The target is a probable nicotinate-nucleotide adenylyltransferase from an unclassified Helicobacter.

Target sequence: MKLAIYGGSFDPPHIAHLQIIQTALENLEIDRLIVIVAYQNPFKKPCLFEANKRYEWMKQLNKNLAKVEVSDIEILQKKPIPSIESVLNIQNHFHPKKIFFILGEDNLISLPKWHRYNELKNLVEFVLIEREGYNQNDENQNLYKLSLPYLRYKISSTQIRQKLSLNELPEDLPDEIRAEVLQSYKEFY

Starting minibinder sequence: MLSREEVLEYMYELFEAVGDNEELRDYIIIFFSAVMDDDSDNVYDLNDFLDFRNLAVKHEKLYKALRKFLKENGFDAMLEMLEEKKEEEQ

Modelled complex:
Amino acid sequence: MKLAIYGGSFDPPHIAHLQIIQTALENLEIDRLIVIVAYQNPFKKPCLFEANKRYEWMKQLNKNLAKVEVSDIEILQKKPIPSIESVLNIQNHFHPKKIFFILGEDNLISLPKWHRYNELKNLVEFVLIEREGYNQNDENQNLYKLSLPYLRYKISSTQIRQKLSLNELPEDLPDEIRAEVLQSYKEFY
Amino acid sequence: MLSREEVLEYMYELFEAVGDNEELRDYIIIFFSAVMDDDSDNVYDLNDFLDFRNLAVKHEKLYKALRKFLKENGFDAMLEMLEEKKEEEQ
Repeated sequence: MKLAIYGGSFDPPHIAHLQIIQTALENLEIDRLIVIVAYQNPFKKPCLFEANKRYEWMKQLNKNLAKVEVSDIEILQKKPIPSIESVLNIQNHFHPKKIFFILGEDNLISLPKWHRYNELKNLVEFVLIEREGYNQNDENQNLYKLSLPYLRYKISSTQIRQKLSLNELPEDLPDEIRAEVLQSYKEFY
Repeated sequence: MLSREEVLEYMYELFEAVGDNEELRDYIIIFFSAVMDDDSDNVYDLNDFLDFRNLAVKHEKLYKALRKFLKENGFDAMLEMLEEKKEEEQ
């Protein structure tokens, strides 16, 4: 069994998150993709949307993808889980032949100083999300890559939250959750 | 909300606490980069913090400076993690 792990806040989910999932399913030759919905990032302000809502939206968006499992493990524990612990849990549960660990460019600089990195690097193959045609850096050539068109790569939850605060319609929300995201925002803001 | 000037002042305090120790200085840089980063899709900042925390509790001046930063700026979850690790070391 080959697995991939994809973590995010999904605050809210958007089209680029879905593109990453689809690109991973198409390009990594995996049997299962585990999407971990973050509970809370201790470095950041609390998410705009409640963790259970973000979890349910990701489940809704991926319900027809038999290979995708959306996990609430951080939410149930009400704390963030370091990546090595998530990987060890998955290894003990599934006994996979290969684990792909999906990360963004912002993670590469600190990756060698991640908690228990030497152990983690022997358990997973790191996969970099990149903009198509942008990063031709030879330093990253031995990494697996998921390339996104610029129009998808630039989409961010932060921009969506900013549009909501300005009473503007965020076009990058998937249709399936648009009404509920808008209603949840209005109930609090 | 921390201004850039406020962050730099805290960074200098932590740098002074560790002196010329390049490894600890690298951790300080990574830590404050994570603090300044507002990208909500980066969910791996805990991975950046835990080894820094583990080293800081063994270095009294750094521990005091890091604890001061976390407490003064309301990073309650990280402060709790730091204090729990400090207690384990005693």

Every structure here is computed, and every effect comes from comparing predictions, not from measurement.

Round 1 changes the binder's Asp51 to Leu in helix 3, where the aspartate rests against the target's His115 and hydrogen-bonds to it. Predicted affinity falls sharply, and Asp51 stays. The variant cannot be placed reliably on the target, but the loss suggests that His115 needs a polar neighbour here.

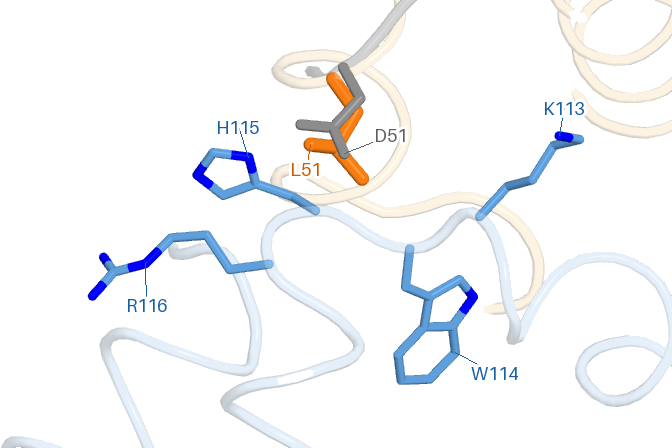
Asp51 to Leu, overlaid on the earlier pose, with the old side chain gray, the new one orange and the target's Lys113, Trp114, His115 and Arg116 blue. Here and below, any dashes link polar atoms that lie close in one sampled model; the description keeps to bonds found in a majority of the models.

Round 2 mutates the binder's Asp37 to Glu. This loop residue hydrogen-bonds through its backbone to the target's Lys44 and lies near the target's negatively charged Asp106. The variant is predicted to bind much more weakly and is dropped. Its contacts are uncertain, though a longer side chain might bring the like charges closer.

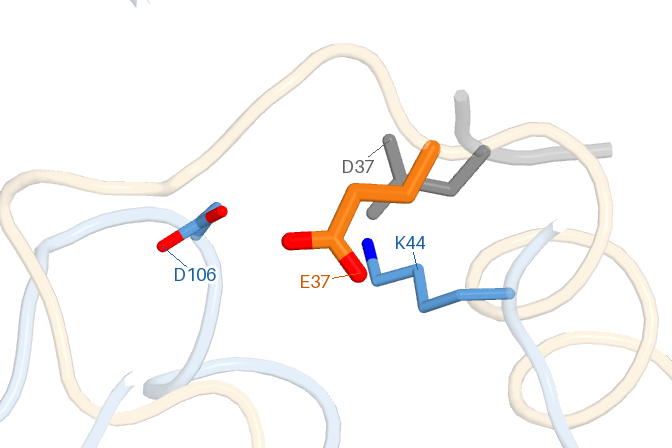
Asp37 to Glu, with the target's Lys44 and Asp106.

Round 3 changes the next loop residue, Asp38, to Tyr. The aspartate only grazes the target's Lys44 and Thr158. This mutation is predicted to improve binding and enters the best design so far. Tyrosine adds faint contacts with the target's Phe43 and Arg161, while the binder's Tyr44 loses its hold on the target's Ile102 and Leu103. These shifts do not clearly explain the gain.

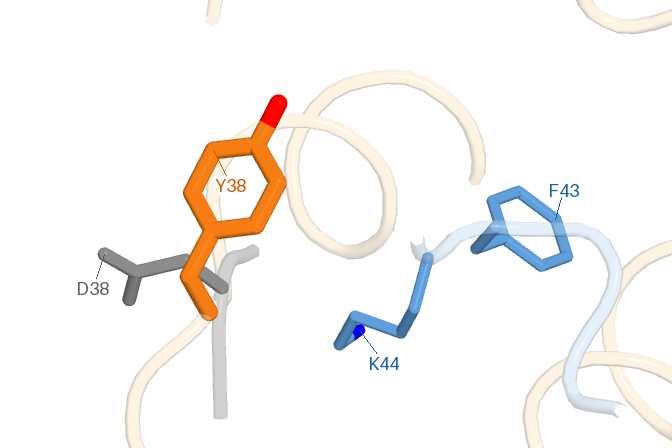
Asp38 to Tyr, with the target's Phe43 and Lys44.

Round 4 takes the binder's Met78 to Ser in helix 5, where methionine lies against the target's Pro42 and Phe43. The change is predicted to weaken binding greatly, so Met78 remains. No dependable bound arrangement emerges. Serine is probably too small and polar to cover this hydrophobic patch.

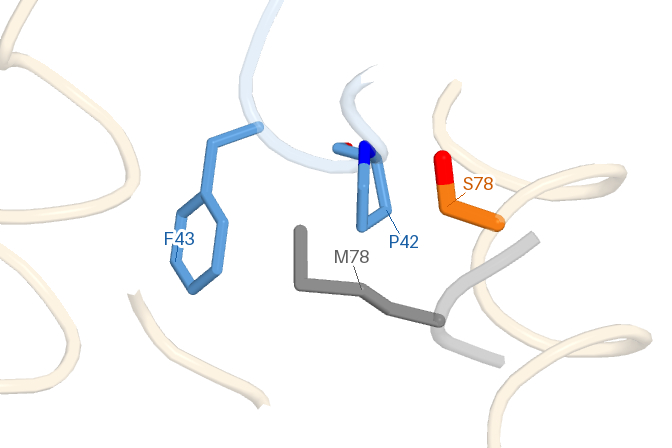
Met78 to Ser, overlaid on the earlier pose, with the target's Pro42 and Phe43.

Round 5 tries Phe75 to Leu, at a binder loop position that also leans on the target's Phe43. Predicted affinity drops steeply, and Phe75 is retained. Leucine merely brushes the target's Pro42 and no longer reaches Phe43, suggesting that the larger aromatic ring is needed to span the gap.

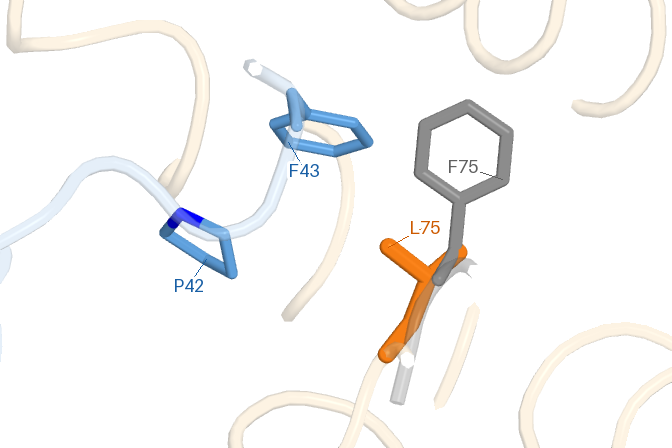
Phe75 to Leu, with the target's Pro42 and Phe43.

Round 6 combines Glu23 to Leu and Val35 to Lys in binder helix 2 with Leu46 to Met in helix 3. On the target, Glu23 skims Lys113, Val35 meets Phe43, and Leu46 covers Pro80, Ile81 and Pro82. Predicted affinity is about unchanged, and none is kept. Leu23 and Lys35 preserve the old contacts, while Met46 retains only Pro80. These positions seem fairly tolerant, although opposing effects could cancel.

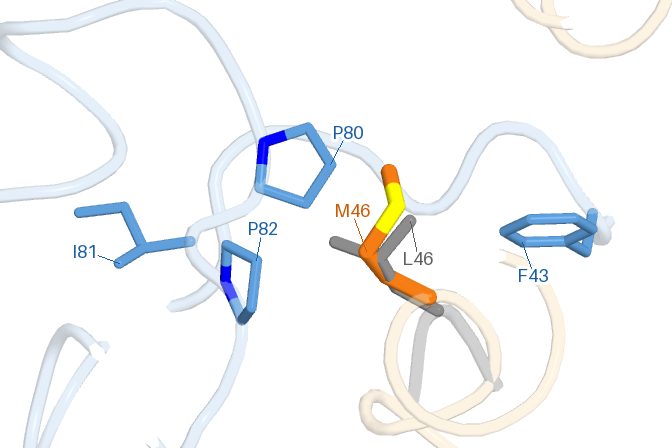
Leu46 to Met, with the target's Phe43, Pro80, Ile81 and Pro82.

Round 7 makes three mutations in binder helix 3: Asp45 to Val, Asn47 to Phe and Asp51 to Leu. Asp45 hydrogen-bonds to the target's Asn41, touches its Phe43 and forms a salt bridge with its Lys44. Asn47 hydrogen-bonds to the target's Ser83 and His115, the latter also a partner of Asp51. The set is predicted to impair binding severely and is discarded. The new contacts cannot be assigned with confidence. Leu51 was damaging alone, so the share of the other two is unclear.

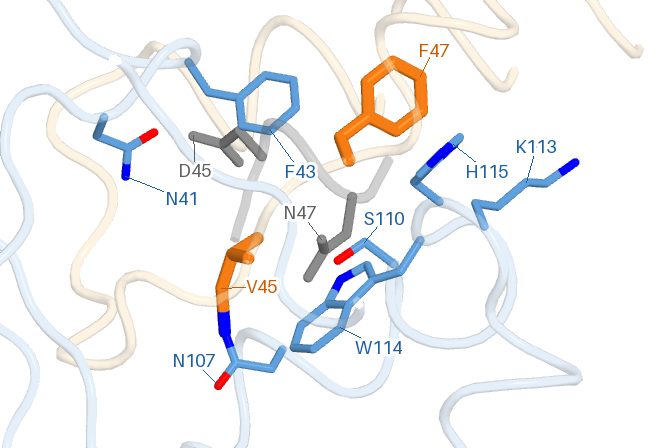
Asn47 to Phe and Asp45 to Val, with target residues including Asn41, Phe43, Trp114 and His115.

Round 8 changes Val43 to Pro, Asp45 to Leu and Leu46 to Gln in the same helix. Val43 nestles against the target's Gly7, Gly8, Ser9 and Ala38, while Asp45 and Leu46 have the partners described above. The variant is predicted to bind more weakly and is set aside. Proline reaches only the glycines, and Leu45 gives up the hydrogen bond and salt bridge. Gln46 touches the target's Pro42 and Pro80 and hydrogen-bonds to its Ile81 backbone. The losses may outweigh that new bond, but no single mutation can be blamed.

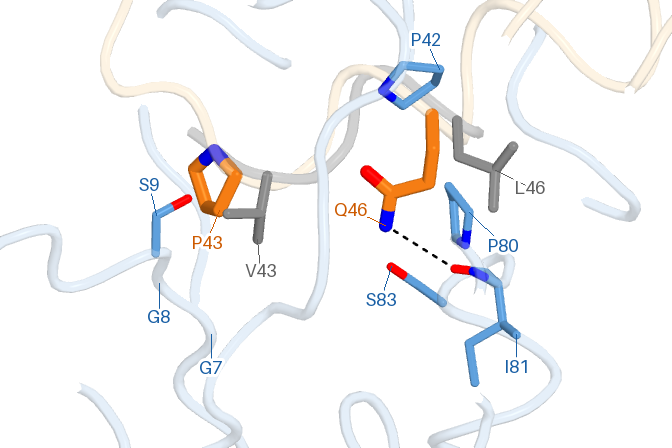
Leu46 to Gln and Val43 to Pro, with target residues including Gly7, Gly8, Pro42, Pro80 and Ile81.

Round 9 mutates the binder's Asp48 to Phe in helix 3, replacing a side chain that hydrogen-bonds to the target's Ser110 and Trp114. Predicted affinity rises, and Phe48 joins Tyr38 in the best design so far. The ring lies against the target's Ser110 and Lys113, and the binder's Ile30 gains contact with the target's Ile109. Burying a broad nonpolar surface probably repays the lost hydrogen bonds, and it avoids the cost of stripping water from a carboxylate.

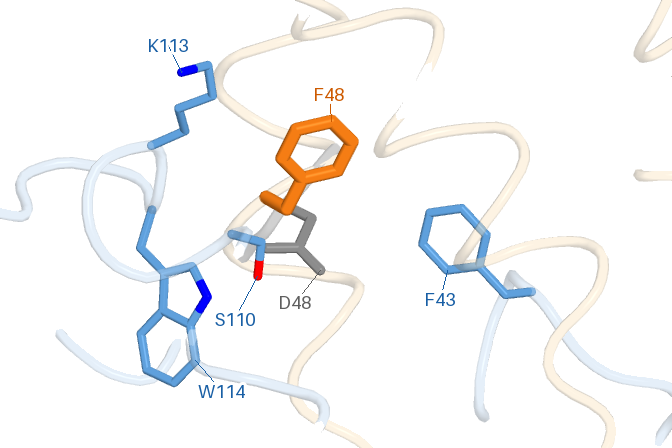
Asp48 to Phe, with the target's Phe43, Ser110, Lys113 and Trp114.

Round 10 tests Asp37 to Asn, at the binder loop position beside the target's Lys44 and Asp106. The variant is predicted to bind about as tightly, so Asp37 stays. Asparagine keeps the backbone bond to Lys44 and replaces the like-charge pairing with a hydrogen bond to Asp106. Taken with the glutamate result, this suggests that length matters more here than charge alone.

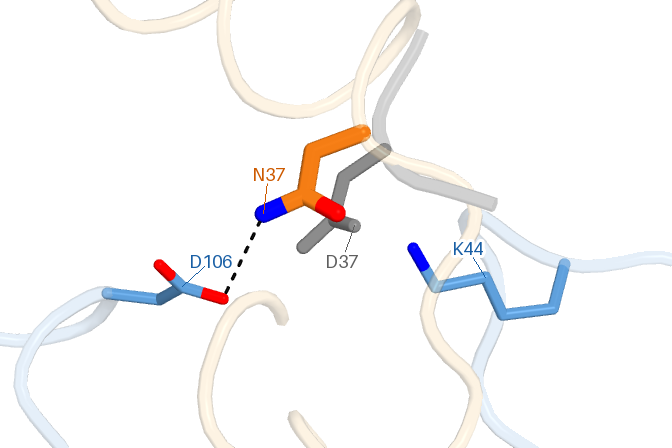
Asp37 to Asn, with the target's Lys44 and Asp106.

Round 11 changes the binder's Ile30 to Ser in helix 2, where isoleucine sits against the target's Ile109, Ser110 and Lys113. A large fall in predicted affinity follows, and Ile30 is kept. Serine makes only glancing contact with Lys113, probably leaving bare a surface that the branched hydrophobic side chain covered.

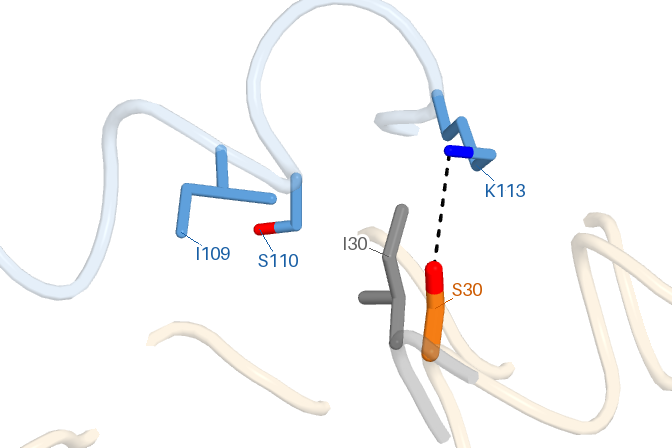
Ile30 to Ser, with the target's Ile109, Ser110 and Lys113.

Round 12 tries the binder's Asn47 to Phe on its own. The asparagine hydrogen-bonds to both side chain and backbone of the target's Ser83, touches its Trp114 and shares a backbone-to-backbone bond with its His115. The mutation is predicted to weaken binding substantially and is not adopted. Phenylalanine instead contacts the target's Ile81 and Pro82, with none of those bonds, and some packing elsewhere loosens. The polar network appears to hold helix 3 in position.

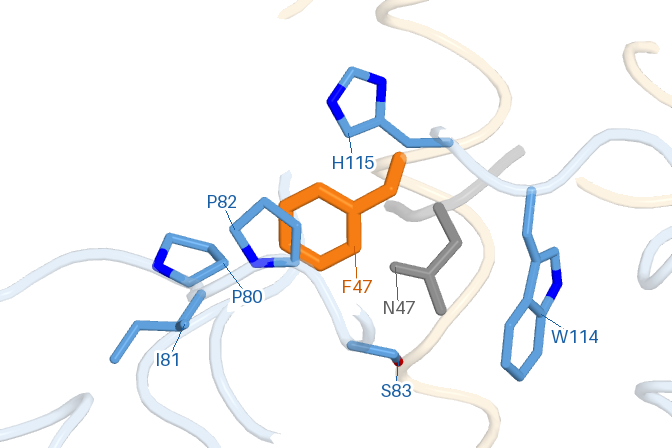
Asn47 to Phe, with target residues including Ile81, Pro82, Ser83, Trp114 and His115.

Round 13 returns the binder's Tyr38 to Asp and changes Asp51 to Gln and Asn54 to Asp in helix 3. By now the Tyr38 backbone hydrogen-bonds to the target's Thr158. Asp51 still bonds to the target's His115, which Asn54 just reaches. The variant is predicted to bind more tightly and becomes the best design so far. Gln51 lies along the target's Lys113, Trp114 and His115, while both new aspartates make only marginal contacts. Glutamine's longer, still polar side chain is a plausible contributor even without the hydrogen bond, but its effect is not isolated.

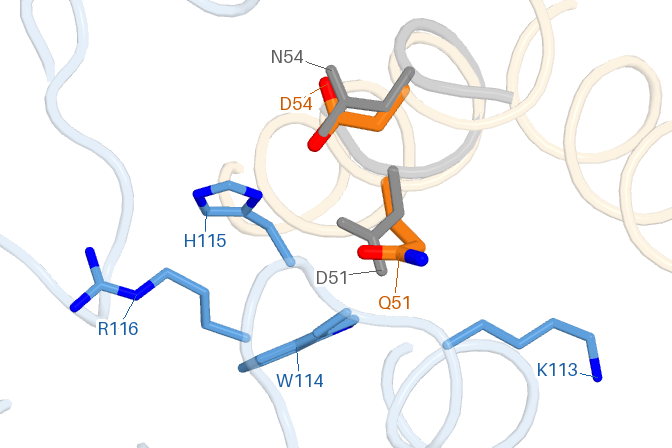
Asp51 to Gln and Asn54 to Asp, with the target's Lys113, Trp114, His115 and Arg116.

Round 14 combines Asn42 to Asp in the binder's loop with Tyr44 to Phe and Leu50 to Met in helix 3. On the target, Asn42 hydrogen-bonds to Asn41 and Asn107, and Leu50 touches Pro82 and His115. Tyr44 sits among the target's Phe101, Asn107 and Trp114 and bonds to its Gly7 backbone. Together the mutations are predicted to impair binding, and none carries forward. Asp42 and Met50 keep their predecessors' contacts, whereas Phe44 stays packed but loses the Gly7 bond. The missing hydroxyl may be responsible, though the added charge at position 42 could also matter.

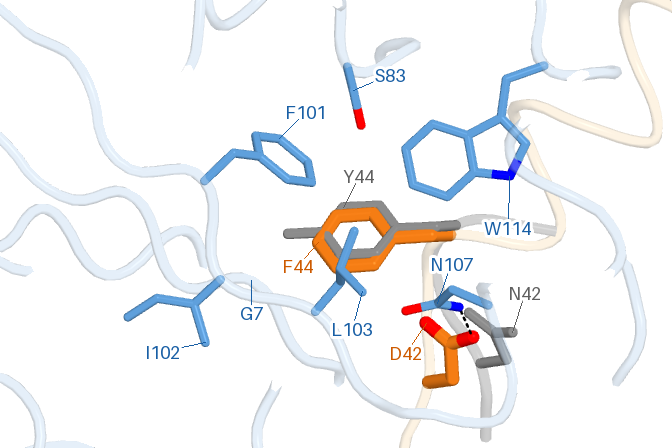
Tyr44 to Phe and Asn42 to Asp, with target residues including Gly7, Phe101, Leu103, Asn107 and Trp114.

Round 15 mutates the binder's Met78 to Leu, over the target's Pro42 and Phe43. Predicted affinity hardly moves, and Met78 stays. Leucine keeps both contacts, which, alongside the serine result, suggests that hydrophobic bulk is what counts here.

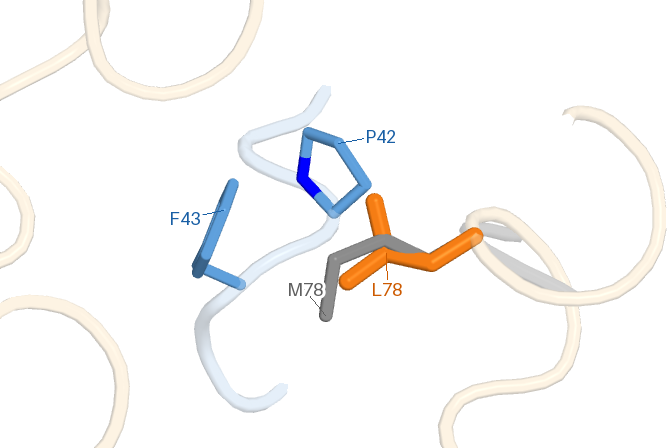
Met78 to Leu, with the target's Pro42 and Phe43.

The best design overall comes from round 13. It differs from the start by Asp48 to Phe, Asp51 to Gln and Asn54 to Asp, has a confidently modelled interface, and is predicted to bind much more tightly.

Its sequence: MLSREEVLEYMYELFEAVGDNEELRDYIIIFFSAVMDDDSDNVYDLNFFLQFRDLAVKHEKLYKALRKFLKENGFDAMLEMLEEKKEEEQ

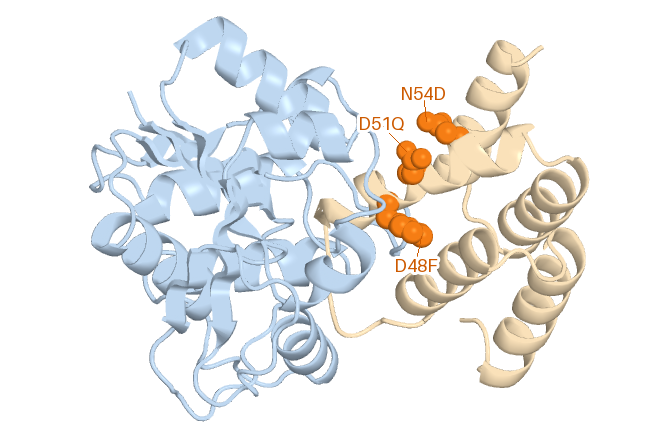
The whole final complex, with the target pale blue, the binder pale orange and the side chains that differ from the start as orange spheres.

For this target, the predictions favor hydrophobic cover on two patches. The target's Pro42 and Phe43 are best served by an aromatic ring at binder position 75 and Met or Leu at 78. The surface around the target's Ile109, Ser110 and Lys113 suits the binder's Ile30 and Phe48.

They also favor specific polar groups on binder helix 3: Asn47 facing the target's Ser83, a polar residue such as Gln51 beside the target's His115, and probably Tyr44 reaching the target's Gly7 backbone. Keeping the binder's Val43 and Asp45 looks prudent, though that evidence comes only from combined mutations. Binder position 37 accepts a short Asp or Asn. The changes to avoid, on these predictions, are Ser at 30 or 78, Leu at 51 or 75, Phe at 47 and Glu at 37.